# Single substitutions in a minibinder against an AbiEi family antitoxin

The target was the type IV toxin-antitoxin system AbiEi family antitoxin domain-containing protein from Methanomassiliicoccus luminyensis.

Target sequence: MRTSVIWDRLNLNNVRFVSRETLDQYARELGKNPADSMKYLQRHGYIHRVLRGFFYVSDYKDLDRGGFEYSLQEMISEAMKVKNVKKWYFGLESALKLNLMTHEHFNIDYVITDSFRTTKTIEILKRPVRFYSWSGRIHIDGSLKQYRSKHGITIPYSDVEKTVLDLAYKTYIGRSGNVIDPVLEYREECDPMKLRSYLMEYPPAFREMVGEPR

Starting minibinder sequence: NPDDREFDRRLLATAPKMTRYEKAYMEELLYRLQDPDLSPADRRRANRLANQAVRRARRREANGEPADD

The two are predicted to dock like this:
Amino acid sequence: MRTSVIWDRLNLNNVRFVSRETLDQYARELGKNPADSMKYLQRHGYIHRVLRGFFYVSDYKDLDRGGFEYSLQEMISEAMKVKNVKKWYFGLESALKLNLMTHEHFNIDYVITDSFRTTKTIEILKRPVRFYSWSGRIHIDGSLKQYRSKHGITIPYSDVEKTVLDLAYKTYIGRSGNVIDPVLEYREECDPMKLRSYLMEYPPAFREMVGEPR
Amino acid sequence: NPDDREFDRRLLATAPKMTRYEKAYMEELLYRLQDPDLSPADRRRANRLANQAVRRARRREANGEPADD
């Protein structure tokens, strides 16, 4: 029995996301070594690692066109759900796009969570994804929106006001520019009451640098 | 929806002069605009972005420029 039978089984059942455990089980049922089977499936582009132990499955159409039916944001969202990450969202430049605030194309996706030990960049399907590990205090209830994709996957992201403050906050912790600039650029899109409310959850020194939105 | 009909006409008129990225983004914008629960602010932003893409494509056509390199 060829190792590609594992991929045939996934396609027959319309499986687009699969765990390492399931793949290992399928390999053993064929009398195949699980580690060798994983190498084979990845080498041929049949599966793609999203996060540890979680894979996207390319179908025939994906292989034929050299692309992916599902977006990277959809893949990340499915991975975060399976890994039971509770507090996370697409933020910063990713949320600028999701809030329809810019047409600009960004080559990196940004995820904000309180569940990772450190801020890190991971390459997923040859695309950089930066995970910011930020304090649970600034994960503000009611500051997130949801986008439901055409595949029925929920994409959580920060609202306009949270996104603007988070862009300023990134500059603040990175000491990499003028902290107020994102607020000045996008203030006409923001509700001043929401800005004031959210800002109270940020550190006092940051609040002083951003000022009181009018 | 009258705004949706005018938007569709603009898209059809300028699609040959859009980049591959602009075409994909327009599909995303059209999908978002079909959501009856889309907020008025998000709807306004989506329409603004779509109009900007159309204007860029019109400039390329007027200048005889290709959409993609």

All structures and effects on binding described here were predicted by computation, and none was measured.

## Mutant 1: L49F

Binder L49, in helix 3, rested against target L100, T102 and H103, and was replaced with phenylalanine. Predicted affinity fell sharply relative to the starting design.

The mutant could not be placed on the target with confidence, so its contacts were unknown. Both side chains are hydrophobic, which suggested a problem of shape: a broad, rigid ring may not fit where a branched leucine did. The starting design was kept.

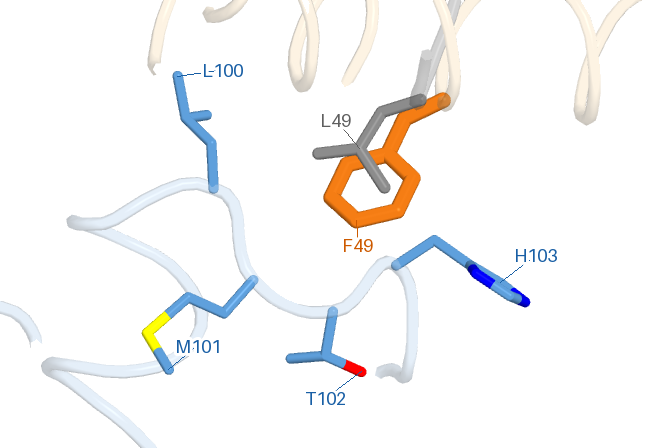
L49F is shown with the old side chain in gray, the new one in orange, and target L100, M101, T102 and H103 in blue. Here and below, any dashes link polar atoms that lie close in one sampled model; the text goes by what most predictions agree on, which may be fewer bonds.

## Mutant 2: R48Y

Tyrosine replaced binder R48, a helix 3 residue that formed a salt bridge with target E189. Predicted affinity stayed about the same, and the substitution was not kept.

Y48 made no lasting contact with the target. Elsewhere, binder Y25 switched its hydrogen bond from the backbone of target T102 to that of K97. The salt bridge may have been dispensable because binder R45 also paired with E189 in the starting design.

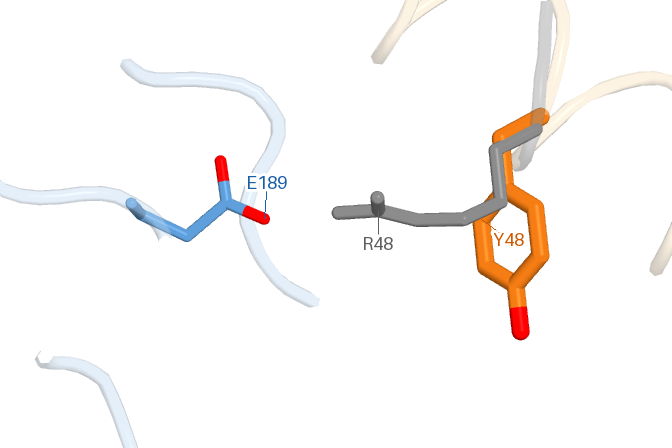
R48Y is shown with target E189.

## Mutant 3: A46W

Binder A46, in helix 3, only grazed target L100. Changing it to tryptophan was expected to hurt binding, so alanine stayed.

The binder adopted a different pose, in which W46 had no consistent partner on the target. The largest side chain probably could not be accommodated in the original arrangement. A light contact does not necessarily mean that there is a cavity to fill.

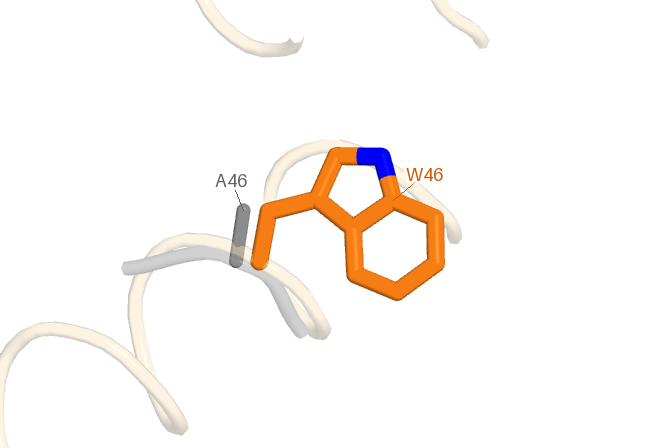
A46W is shown with the old binder laid onto the new pose and no target residue near enough to draw.

## Mutant 4: D42N

Binder D42, in helix 3, made a salt bridge with target K145 and was changed to asparagine. The result was a large fall in predicted affinity, and the change was dropped.

No reliable model of the complex emerged. Asparagine has nearly the shape of aspartate but no negative charge, so losing the attraction to lysine was a likely contributor. Its amide also puts a hydrogen-bond donor where there had been an acceptor.

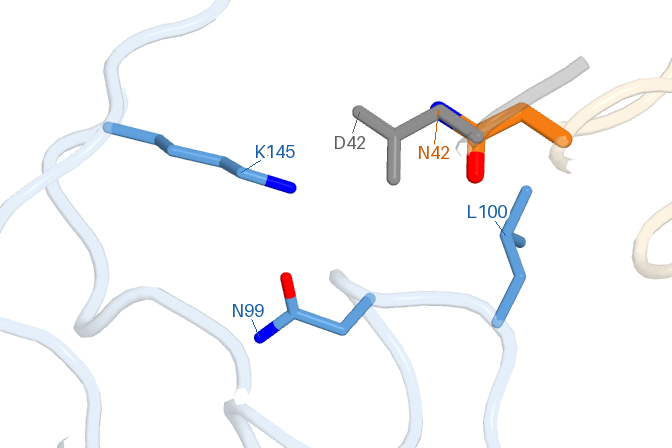
D42N is shown beside target N99, L100 and K145.

## Mutant 5: A46V

Valine was tried in place of binder A46, the helix 3 alanine at the edge of target L100. Predicted affinity fell, leaving the starting sequence as the best design so far.

V46 did pack against L100, and binder D42 gained a contact with it too, so the contacts did not explain the loss. Valine branches close to the backbone and suits helices less well than alanine. Taken with the tryptophan result, this suggested that the position favored a small residue.

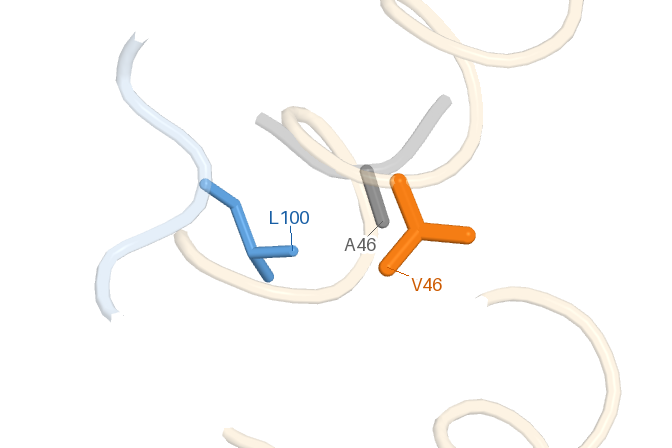
A46V is shown next to target L100.

## Mutant 6: L29F

Binder L29, in helix 2, lightly brushed target L100. Substituting phenylalanine was expected to hurt binding severely, and leucine was retained.

The prediction gave no trustworthy binding arrangement. Such a slight original contact could hardly account for the loss alone. The leucine may have helped hold the binder's helices together, or the ring may have crowded the approach to L100.

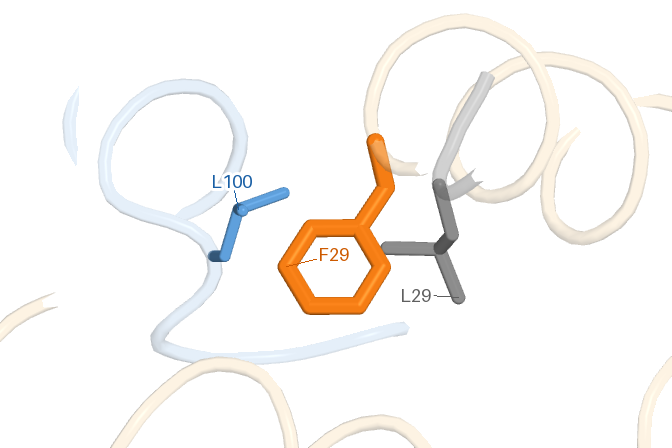
L29F is shown with target L100.

## Mutant 7: L29Y

The same binder leucine, with its marginal contact to target L100, was next changed to tyrosine. Predicted affinity dropped steeply, and this mutant was also set aside.

Again the binder's position on the target was uncertain. Since rings with and without a hydroxyl fared alike, their shared bulk and flat shape were a more likely cause than polarity.

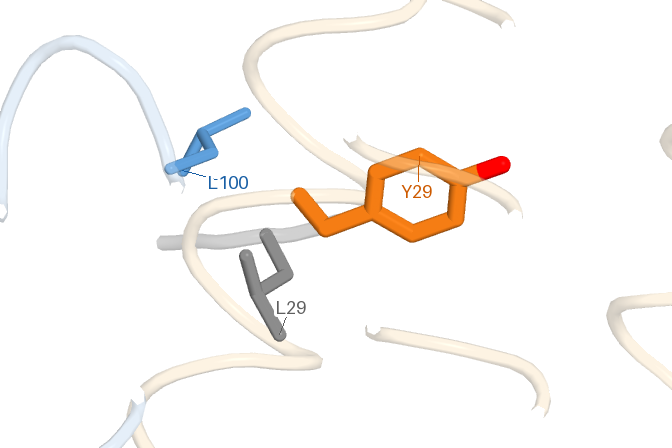
L29Y is shown with target L100.

## Mutant 8: Y21Q

Binder Y21, in helix 2, hydrogen-bonded to target K97 and lay against target H105. Glutamine in its place left predicted affinity essentially unchanged, so tyrosine stayed.

Q21 lost the bond to K97 but still packed against H105, and now hydrogen-bonded to it as well. One polar contact may have made up for the other, and an aromatic ring did not appear necessary here.

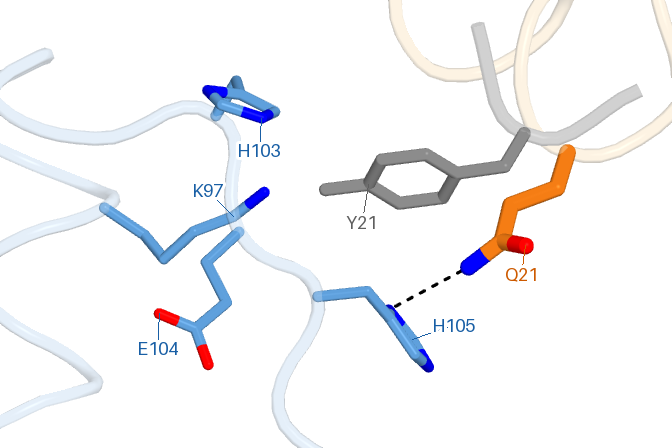
Y21Q is shown among target K97, H103, E104 and H105.

## Mutant 9: R45F

Phenylalanine replaced binder R45, which reached from helix 3 to lie against target L100 and form a salt bridge with target E189. Predicted affinity fell far below that of the starting design, which was kept.

No dependable pose was found. Arginine can do two jobs, packing with its hydrocarbon stem while its charged tip pairs with an acid. Phenylalanine offers only a nonpolar surface, and probably could not serve a site that included both a leucine and a glutamate.

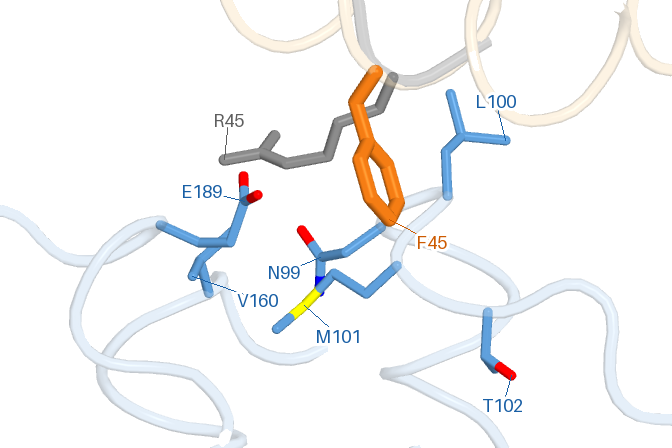
R45F is shown with the mutant laid onto the earlier design's pose, near target N99, L100, M101, T102, V160 and E189.

## Mutant 10: Y25F

Binder Y25, in helix 2, packed against target K97 and H103 and hydrogen-bonded to the backbone of target T102. Changing it to phenylalanine removed only the hydroxyl. Predicted affinity rose, and this mutant became the best design so far.

F25 kept both packing contacts, while the bond to T102 disappeared, as did the one between binder Y21 and target K97. The contacts alone therefore did not explain the gain. A hydroxyl must shed water to enter an interface, and its hydrogen bond here may not have repaid that cost.

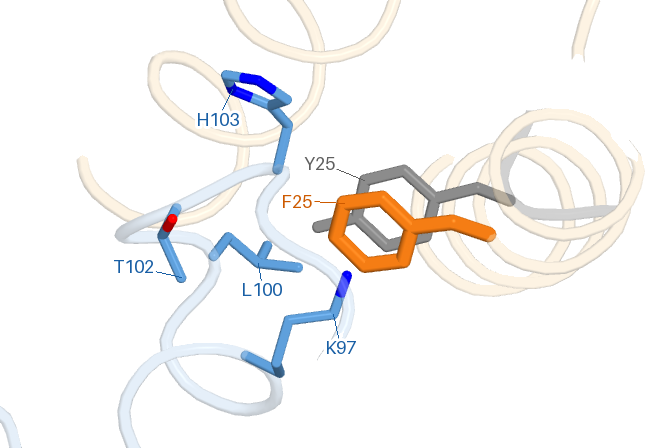
Y25F is shown with target K97, L100, T102 and H103.

## Mutant 11: K17G

In the design carrying Y25F, glycine replaced binder K17, a loop residue with no persistent target contact. There was no appreciable change in predicted affinity, and lysine was retained.

G17 did not engage the target either. Removing a charge and loosening the backbone apparently mattered little at this point in the loop.

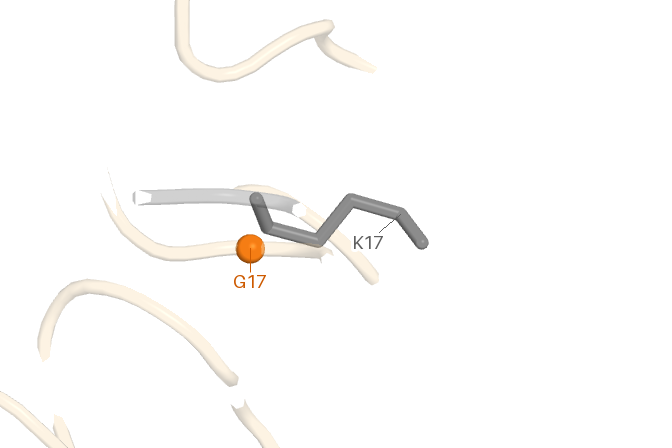
K17G is shown with no target residue close enough to draw.

## Mutant 12: R32K

Binder R32, in helix 2, packed against target L100 and Y147 and hydrogen-bonded to target Y157 and the backbone of L98. Exchanging it for lysine was expected to hurt binding greatly, so the exchange was discarded.

The mutant had no convincing placement on the target. Lysine preserves the positive charge but is shorter and lacks arginine's flat guanidinium group, which donates hydrogen bonds in several directions. The site probably depended on that reach and geometry.

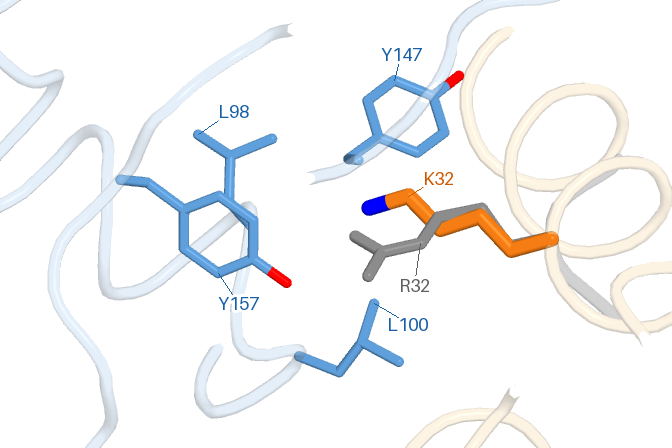
R32K is shown among target L98, L100, Y147 and Y157.

## Mutant 13: R56M

Methionine was substituted for binder R56, which leaned on target H103 from helix 3. Predicted affinity fell, and the Y25F mutant remained the best design so far.

M56 still touched H103, and binder Q52 gained both packing and a hydrogen bond with that histidine. These contacts offered no explanation for the decline. Arginine's charge or its compatibility with water may have mattered.

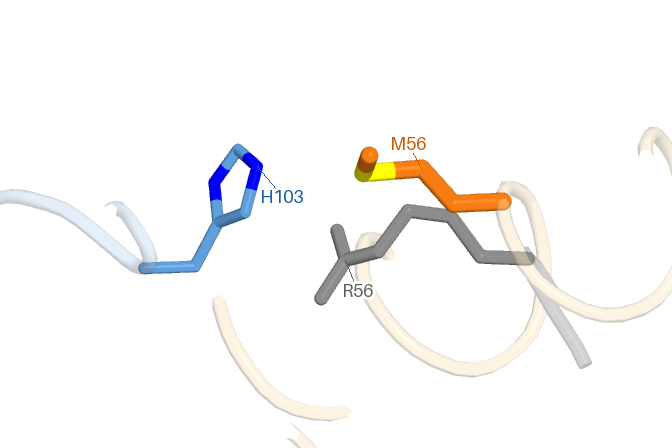
R56M is shown beside target H103.

## Mutant 14: F25L

Binder F25, whose ring lay against target K97 and H103, was changed to leucine. Predicted affinity held roughly level, and phenylalanine was carried forward.

L25 packed only against H103, and binder R32 lost its hydrogen bond to target Y157. Leucine's comparable showing suggested that this helix 2 position favored a nonpolar side chain, whether aromatic or not.

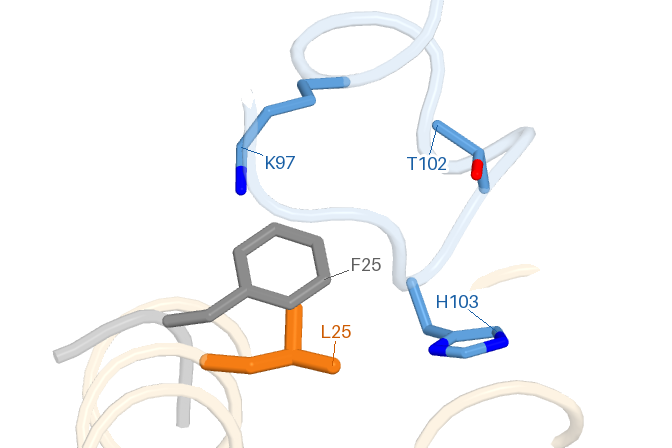
F25L is shown with target K97, T102 and H103.

## Mutant 15: D42S

Serine replaced binder D42, the helix 3 salt-bridge partner of target K145. This was expected to hurt binding, so aspartate stayed.

S42 made only glancing contact with target L100 and K145. Both neutral replacements had now lowered predicted affinity, supporting a role for the negative charge. Serine's penalty was milder than asparagine's, although the two were tried in designs that differed at position 25.

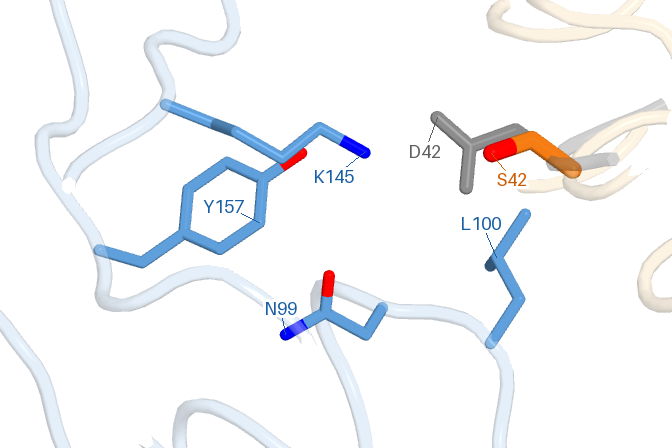
D42S is shown near target N99, L100, K145 and Y157.

## Mutant 16: R9P

Binder R9, in helix 1, had no stable contact with the target and was changed to proline. The substitution was expected to help binding, and it joined Y25F in the best design so far.

P9 made no stable contact either, so direct interactions did not explain the improvement. Proline restricts the backbone and often interrupts a helix. It may have reshaped helix 1 and indirectly altered how the binder sat on the target.

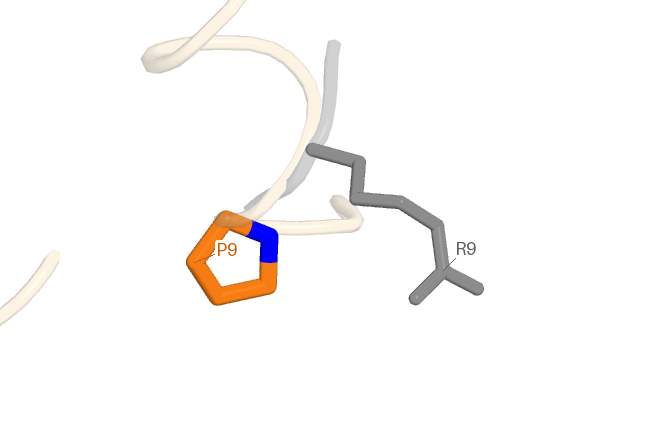
R9P is shown with the old binder laid onto the new pose and no target residue within drawing distance.

## Mutant 17: K17G

Binder K17, still without a lasting target contact in its loop, was again changed to glycine, now alongside R9P and Y25F. Predicted affinity was about the same, and the substitution was not adopted.

G17 again found no regular partner on the target. The matching results with and without P9 suggested that the lysine side chain contributed little.

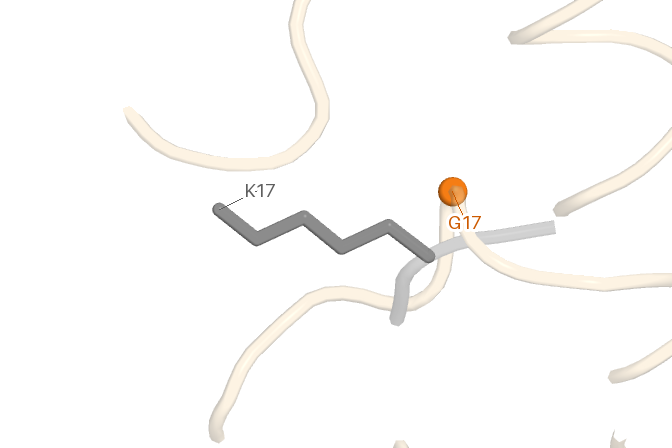
K17G is shown in close-up, with no target residue near enough to appear.

## The final design: R9P and Y25F

The best design overall was mutant 16, which carried R9P and Y25F. Its predicted affinity was far higher than that of the starting design, and its interface was modelled with confidence.

Final sequence: NPDDREFDPRLLATAPKMTRYEKAFMEELLYRLQDPDLSPADRRRANRLANQAVRRARRREANGEPADD

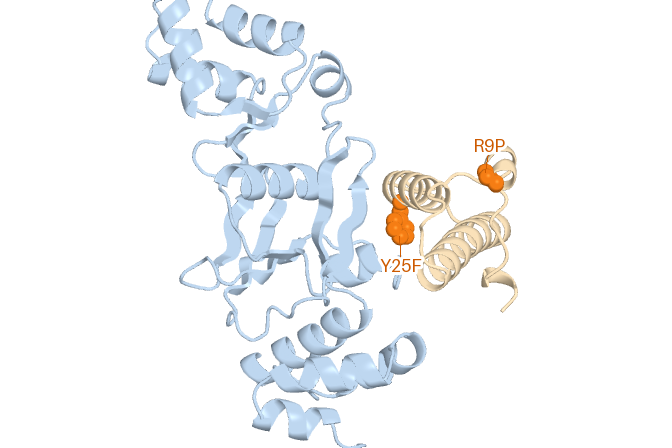
The whole final complex is shown with the target in pale blue, the binder in pale orange, and the substituted side chains P9 and F25 as orange spheres.

## What the predictions favored for this target

The modelled interface rested on binder helices 2 and 3, around the target stretch from K97 to H105. Nonpolar side chains of the appropriate shape were favored: leucine at binder position 49 against target L100, T102 and H103, and phenylalanine or leucine at position 25 against H103.

Around that patch, the predictions favored specific charged residues. Binder R32 bonded to target Y157 and the L98 backbone, binder D42 paired with target K145, and binder R45 paired with target E189. In the final model, R45 also packed against target L100 and M101 and bonded to the N99 backbone, despite lying near the positive K145. Arginine was preferred to methionine at binder position 56.

Two other contributors were never varied, so their requirements remained unknown. Binder Y31 lay along target Y147 to K150, and binder R44 formed a salt bridge with target E189 in the final model. Binder positions 17, 21 and 48 tolerated the replacements tried, and proline was favored at position 9, outside the interface.

The predictions argued against aromatic rings at binder positions 29, 45 and 49, against enlarging A46, against neutralizing D42, and against treating lysine as a stand-in for R32.